# Designing a nanobody against a Streptomyces anti-sigma factor antagonist

Target, the anti-sigma factor antagonist: MSDLTFTVEASPSGQCVLDVTGDLDLHTAHRLQHTLDGLAFAGGLVIDLSGVTYCDSTGLTALVGAYRRTQAEHTGFALCGTSQELTRIFQIVGIDQIVAMYDTADQASQALRDAAGRAR

Starting nanobody: QVKLEESGGGSVQAGGSLRLSCAASGHTSNFIAAGWFRQVPGKEREGVARIDKILGSTWYADSVRDRFTISQDNAKNTVYLQMNSLKLEDTAIYYCTLEELRFSRRLSTRTVWGQGTQVTVSS

Numbering is sequential along each chain, not by an antibody scheme. The binder's CDR1 lies against target Leu26, Asp56, Ser57 and Val93. CDR2 covers a largely hydrophobic patch that includes target Leu60, Val64, Val93, Ile95 and Ile98, while CDR3 meets target Tyr54, Arg88, Ile89 and Ile92. All structures and effects on binding here are computed estimates, not measurements.

## 1. L55G

Binder Leu55, in CDR2, rests against target Val64, Gly94 and Ile98, and its backbone hydrogen-bonds to target Arg68. Benchmarked against the starting design, L55G ranks lower for predicted binding. The variant cannot be placed reliably on the target. Glycine probably forfeits hydrophobic contact and loosens the loop.

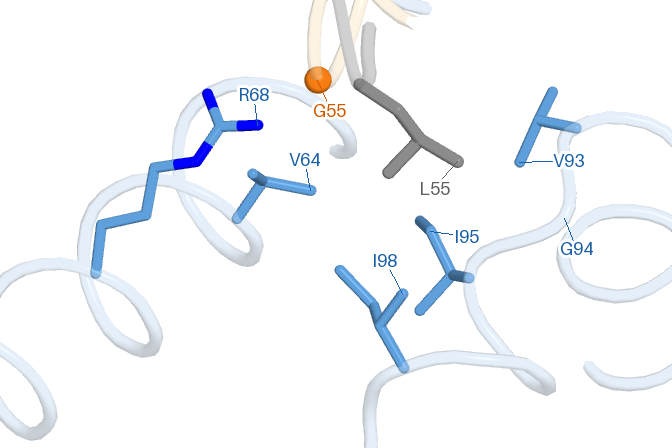
L55G laid onto the earlier pose, with the old side chain gray, the new residue orange, and target Val64, Arg68, Gly94 and Ile98 blue. Here and below, any dashes link polar atoms that lie close in one sampled model; the discussion ignores those that don't recur across predictions.

## 2. F103S

Binder Phe103, in CDR3, touches target Tyr54 and Ile89. The F103S variant is predicted to associate about as readily as the starting design. Serine keeps only the contact with target Tyr54, suggesting that the ring adds little. The mutation is not kept.

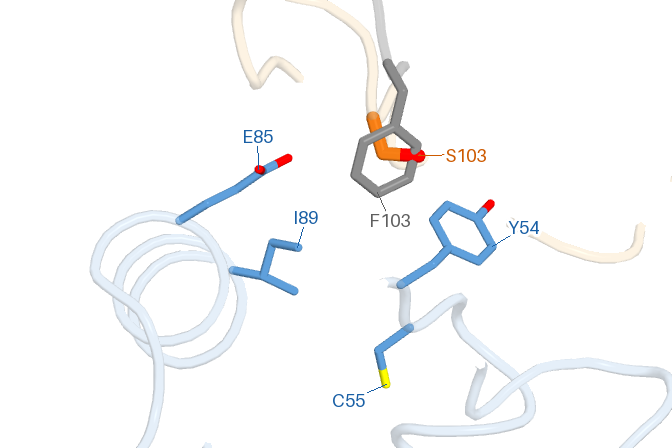
F103S beside target Tyr54, Cys55, Glu85 and Ile89.

## 3. L55F

L55F puts an aromatic ring where the binder's leucine meets target Val64, Gly94 and Ile98. The computed verdict is that it destabilizes binding. No dependable pose emerges, but since phenylalanine is also hydrophobic, shape may matter here.

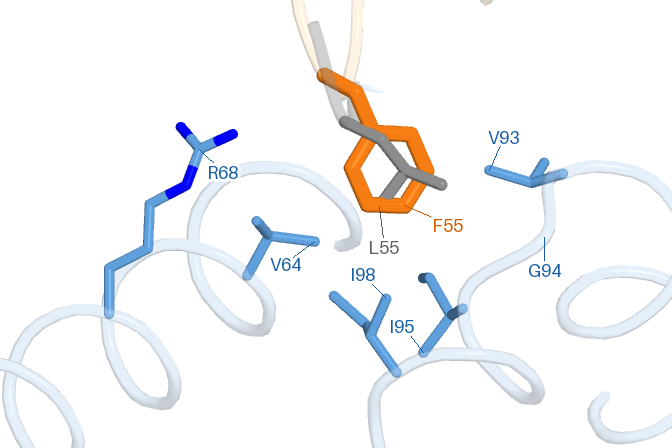
L55F beside target Val64, Arg68, Gly94 and Ile98.

## 4. S29W+I32L

In CDR1, Ser29 touches target Leu26 and hydrogen-bonds through its backbone to target Ser57, while binder Ile32 contacts target Val93. Against the starting design, S29W+I32L ranks lower for predicted binding. Its placement is uncertain. Tryptophan may crowd the loop, but the two mutations' effects cannot be separated.

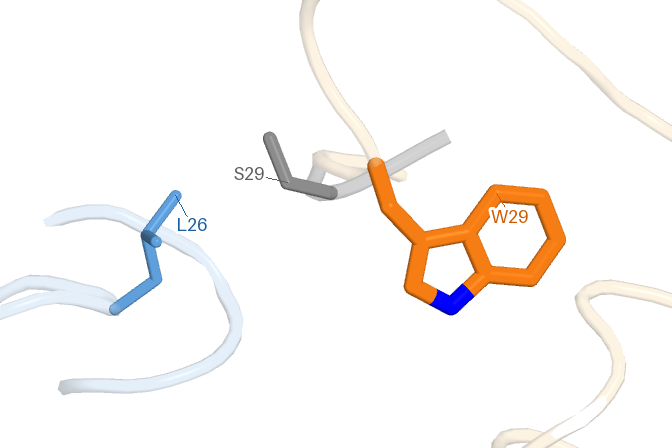
S29W beside target Leu26.

## 5. I54W

Binder Ile54, in CDR2, nestles among target Ser57, Leu60, Val93 and Ile95. The I54W variant is expected to associate less readily than the starting design. Its pose is unresolved, plausibly because the indole is too large for this space.

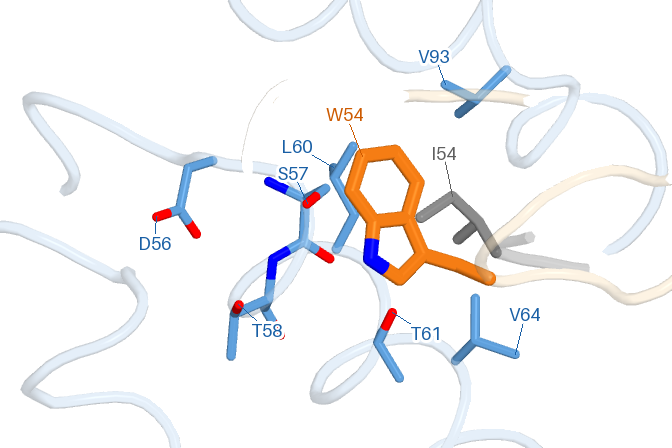
I54W laid onto the earlier pose, near target Ser57, Leu60, Val64 and Val93.

## 6. L55N

L55N offers target Val64, Gly94 and Ile98 an amide of roughly leucine's size. The change is modelled as destabilizing for binding, so the starting design remains the best so far. There is no trustworthy pose, though burying a polar group against nonpolar side chains is likely to be costly.

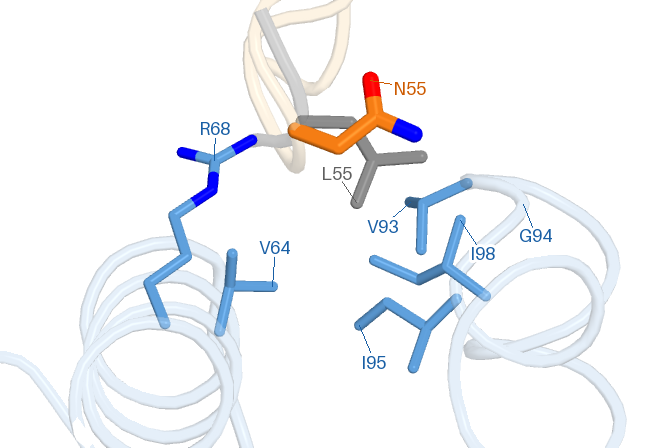
L55N laid onto the earlier pose, near target Val64, Arg68, Gly94 and Ile98.

## 7. F31L+R106S

Phe31 in CDR1 only grazes target Ser57, and Arg106 in CDR3 has no persistent partner on the target. Compared with the starting design, F31L+R106S ranks higher for predicted binding, and both mutations are carried forward.

The backbone of binder Leu31 now hydrogen-bonds to target Ser57, while binder Asn30 loses its bond to that residue and its packing against target Asp56. Binder Ser106 makes no lasting contact. CDR1 may sit more comfortably, but neither mutation can be credited alone.

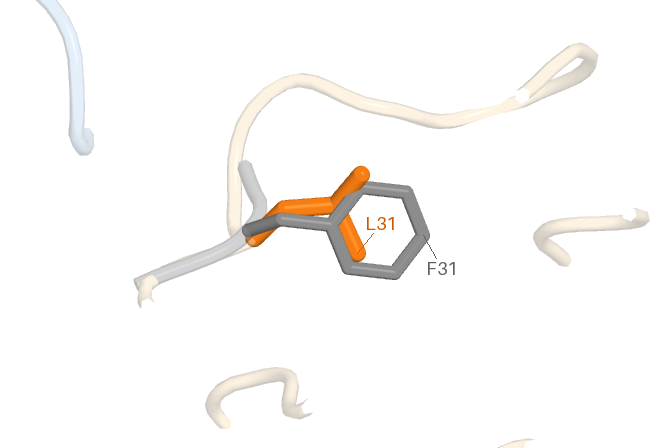
F31L, with no target residue close enough to be drawn.

## 8. E100M

Binder Glu100, in CDR3, does not consistently reach the target. The E100M variant is predicted to associate about as readily as the best design so far, and is set aside. Methionine finds no regular partner either, which may be why removing the charge matters little.

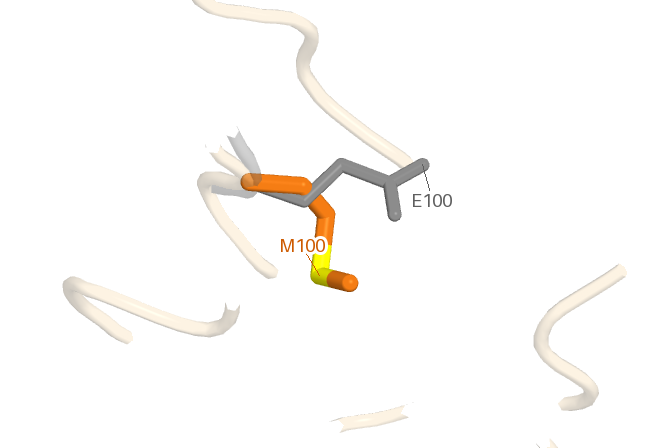
E100M, with no target residue near enough to show.

## 9. I54V+L55E

Binder Ile54 contacts target Ser57, Leu60, Val93 and Ile95. Its neighbour Leu55 now touches target Gly94 and Ile95 and retains the backbone bond to target Arg68. The computed verdict on I54V+L55E is strongly destabilizing for binding. No reliable pose results. Trimming one hydrophobic side chain and putting a charge on the next could both undermine CDR2 packing.

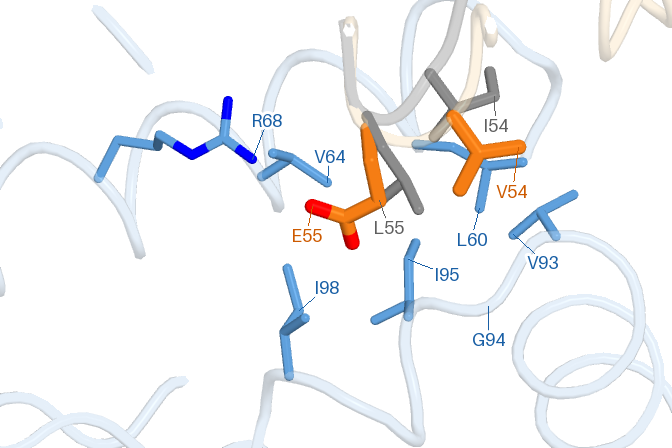
I54V+L55E laid onto the earlier pose, near target Leu60, Val64, Arg68, Val93 and Ile95.

## 10. I54F+T109N

Binder Ile54 occupies the patch around target Leu60 and Val93, and Thr109 in CDR3 just brushes target Ile92. Benchmarked against the best design so far, I54F+T109N ranks far lower for predicted binding. The binding geometry is uncertain. A rigid ring may fit the patch poorly, although T109N could contribute.

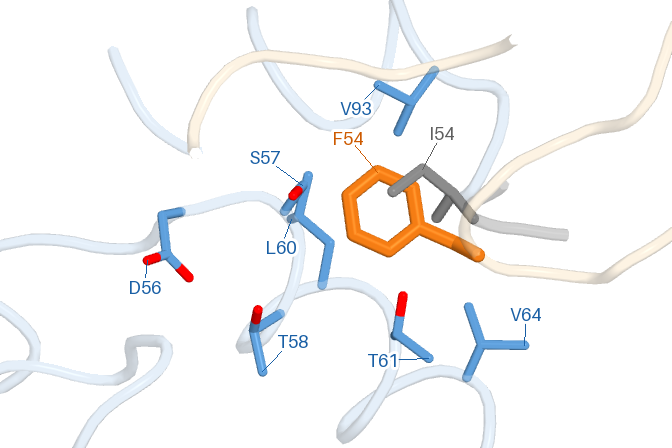
I54F laid onto the earlier pose, near target Ser57, Leu60, Val64 and Val93.

## 11. I54L+F103W

This design moves the branch point of binder Ile54, beside target Leu60 and Val93, and enlarges binder Phe103, now resting on target Ile89. It is expected to associate far less readily than the best design so far. With no credible pose, the cause stays open: even an isomer of isoleucine may fit badly, or tryptophan may disturb CDR3.

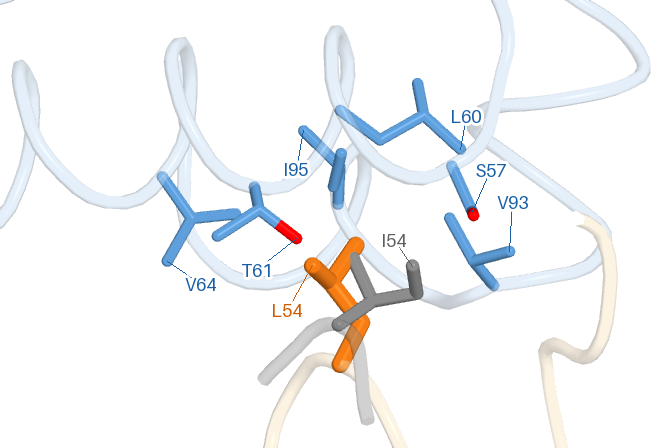
I54L beside target Ser57, Leu60, Val93 and Ile95.

## 12. I32F+I54N

Binder Ile32 and Ile54 both touch target Val93, with Ile54 also reaching target Ser57, Leu60 and Ile95. I32F+I54N is modelled as strongly destabilizing for binding. The variant has no well-defined placement. Extra bulk at position 32, polarity at 54, or both could disrupt this hydrophobic cluster.

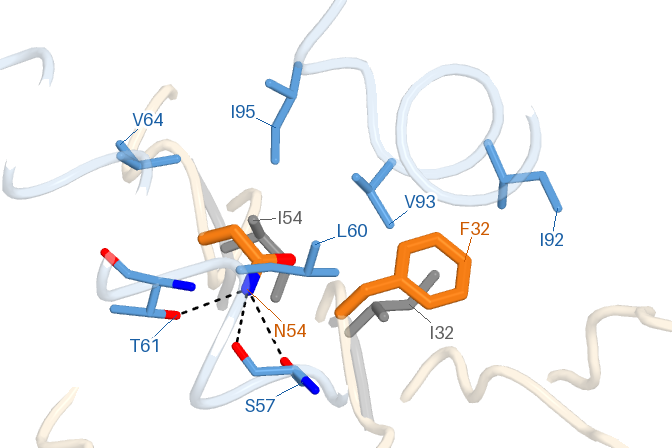
I32F+I54N beside target Ser57, Leu60, Ile92, Val93 and Ile95.

## 13. N30H

Binder Asn30, in CDR1, makes only glancing contact with target Tyr54, Asp56 and Ser57. Against the best design so far, N30H ranks about equally for predicted binding and is not kept. Histidine leans on target Tyr54 and hydrogen-bonds to it, so the contacts do not explain the lack of gain.

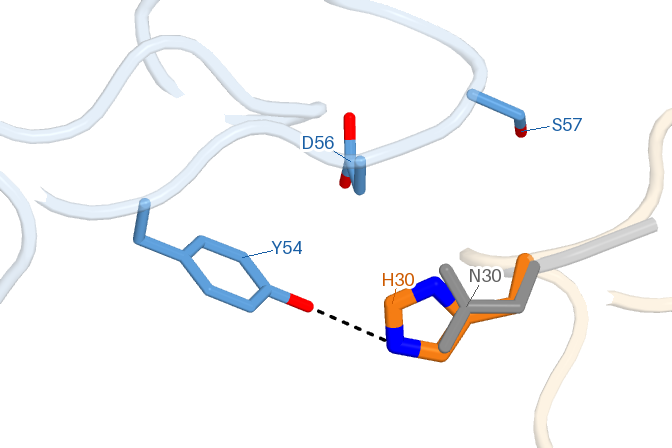
N30H beside target Tyr54, Asp56 and Ser57.

## 14. D52S

Binder Asp52, in CDR2, scarcely reaches target Val93. The D52S variant is predicted to associate far more readily than the best design so far, and is carried forward.

Serine sits against target Val93 and hydrogen-bonds to its backbone. A small neutral hydroxyl is probably easier to bury here than a carboxylate. The pose also shifts: binder Asn30 gains hydrogen bonds to target Ser57, and binder Ile32 reaches target Ile92. In exchange, binder Ser29 loses its bond to the backbone of target Ser57, binder Ile54 leaves target Ile95, and binder Leu55 releases target Arg68.

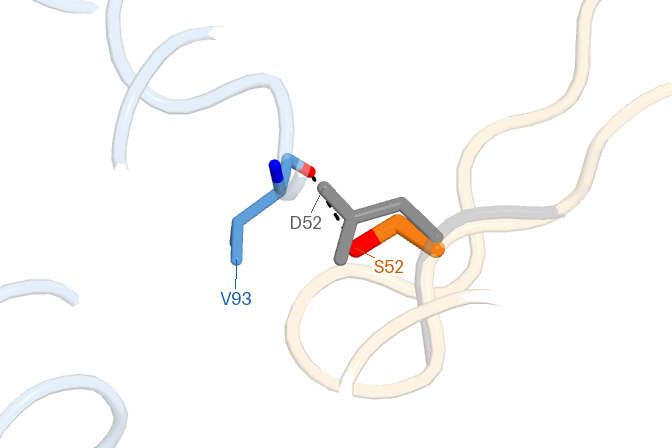
D52S beside target Val93, with the old binder laid onto the new pose.

## 15. I32L

Binder Ile32, in CDR1, now lies against target Ile92 and Val93. The computed verdict on I32L is stabilizing for binding, and the mutation is kept.

Leucine holds both contacts and adds target Ile89, perhaps because it branches farther from the backbone. Binder Arg105 gains salt bridges to target Asp23 and Asp25 and touches target Tyr54. Binder Phe103 leaves that tyrosine, and binder Ser29 loses its remaining backbone bond to target Ser57. The contrast with design 4 could reflect either S29W or the different background there.

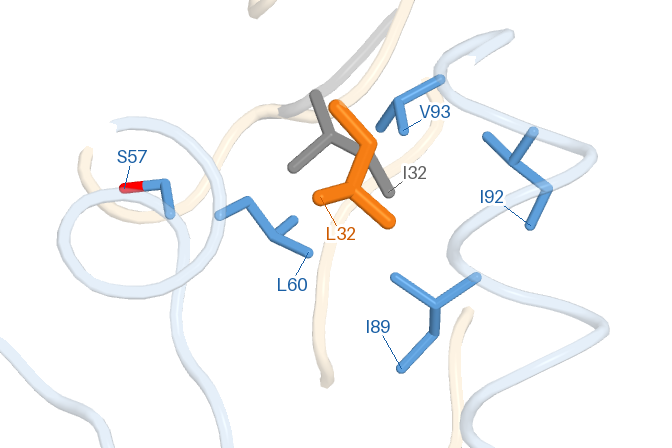
I32L beside target Ile89, Ile92 and Val93.

## The best design and what the target wants

The best design overall carries F31L+I32L+D52S+R106S. Its predicted binding is far better than the starting design's, and its interface is modelled with confidence.

Final sequence: QVKLEESGGGSVQAGGSLRLSCAASGHTSNLLAAGWFRQVPGKEREGVARISKILGSTWYADSVRDRFTISQDNAKNTVYLQMNSLKLEDTAIYYCTLEELRFSRSLSTRTVWGQGTQVTVSS

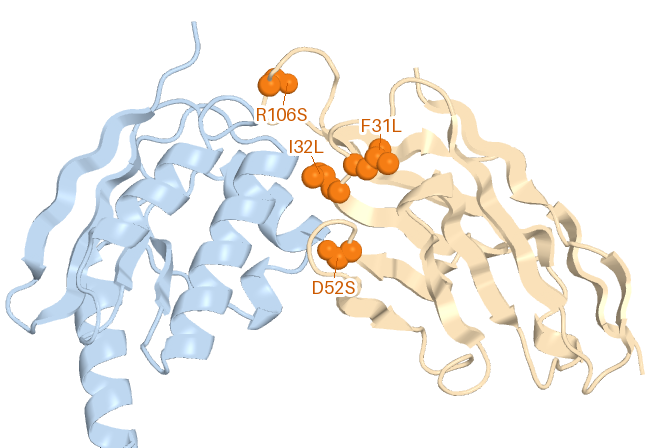
The whole final complex, with the target pale blue, the binder pale orange, and side chains that differ from the start as orange spheres.

The predictions favor medium-sized aliphatic side chains on the target's hydrophobic helices. Binder Ile54 covers target Leu60 and Val93, binder Leu55 covers target Val64 and Ile98, and binder Leu32 spans target Ile89, Ile92 and Val93. In CDR3, Glu99, Leu101, Leu107 and Thr109 add packing around target Ile89 and Ile92.

Around this core, they favor a small neutral hydrogen-bonding residue at binder position 52, where serine gives the largest predicted gain. Binder Asn30 bonds to target Ser57, and binder Arg105 pairs with target Asp23 and Asp25, though the value of those salt bridges is not isolated. Binder Leu31 and Ser106 are supported only as a pair, while N30H, E100M and F103S make little difference where tried.

The predictions argue against glycine, an aromatic ring or a polar group at binder position 55, and against aspartate at 52. They also favor leaving Ile54 alone: every design replacing it fares worse, although only tryptophan is tested by itself.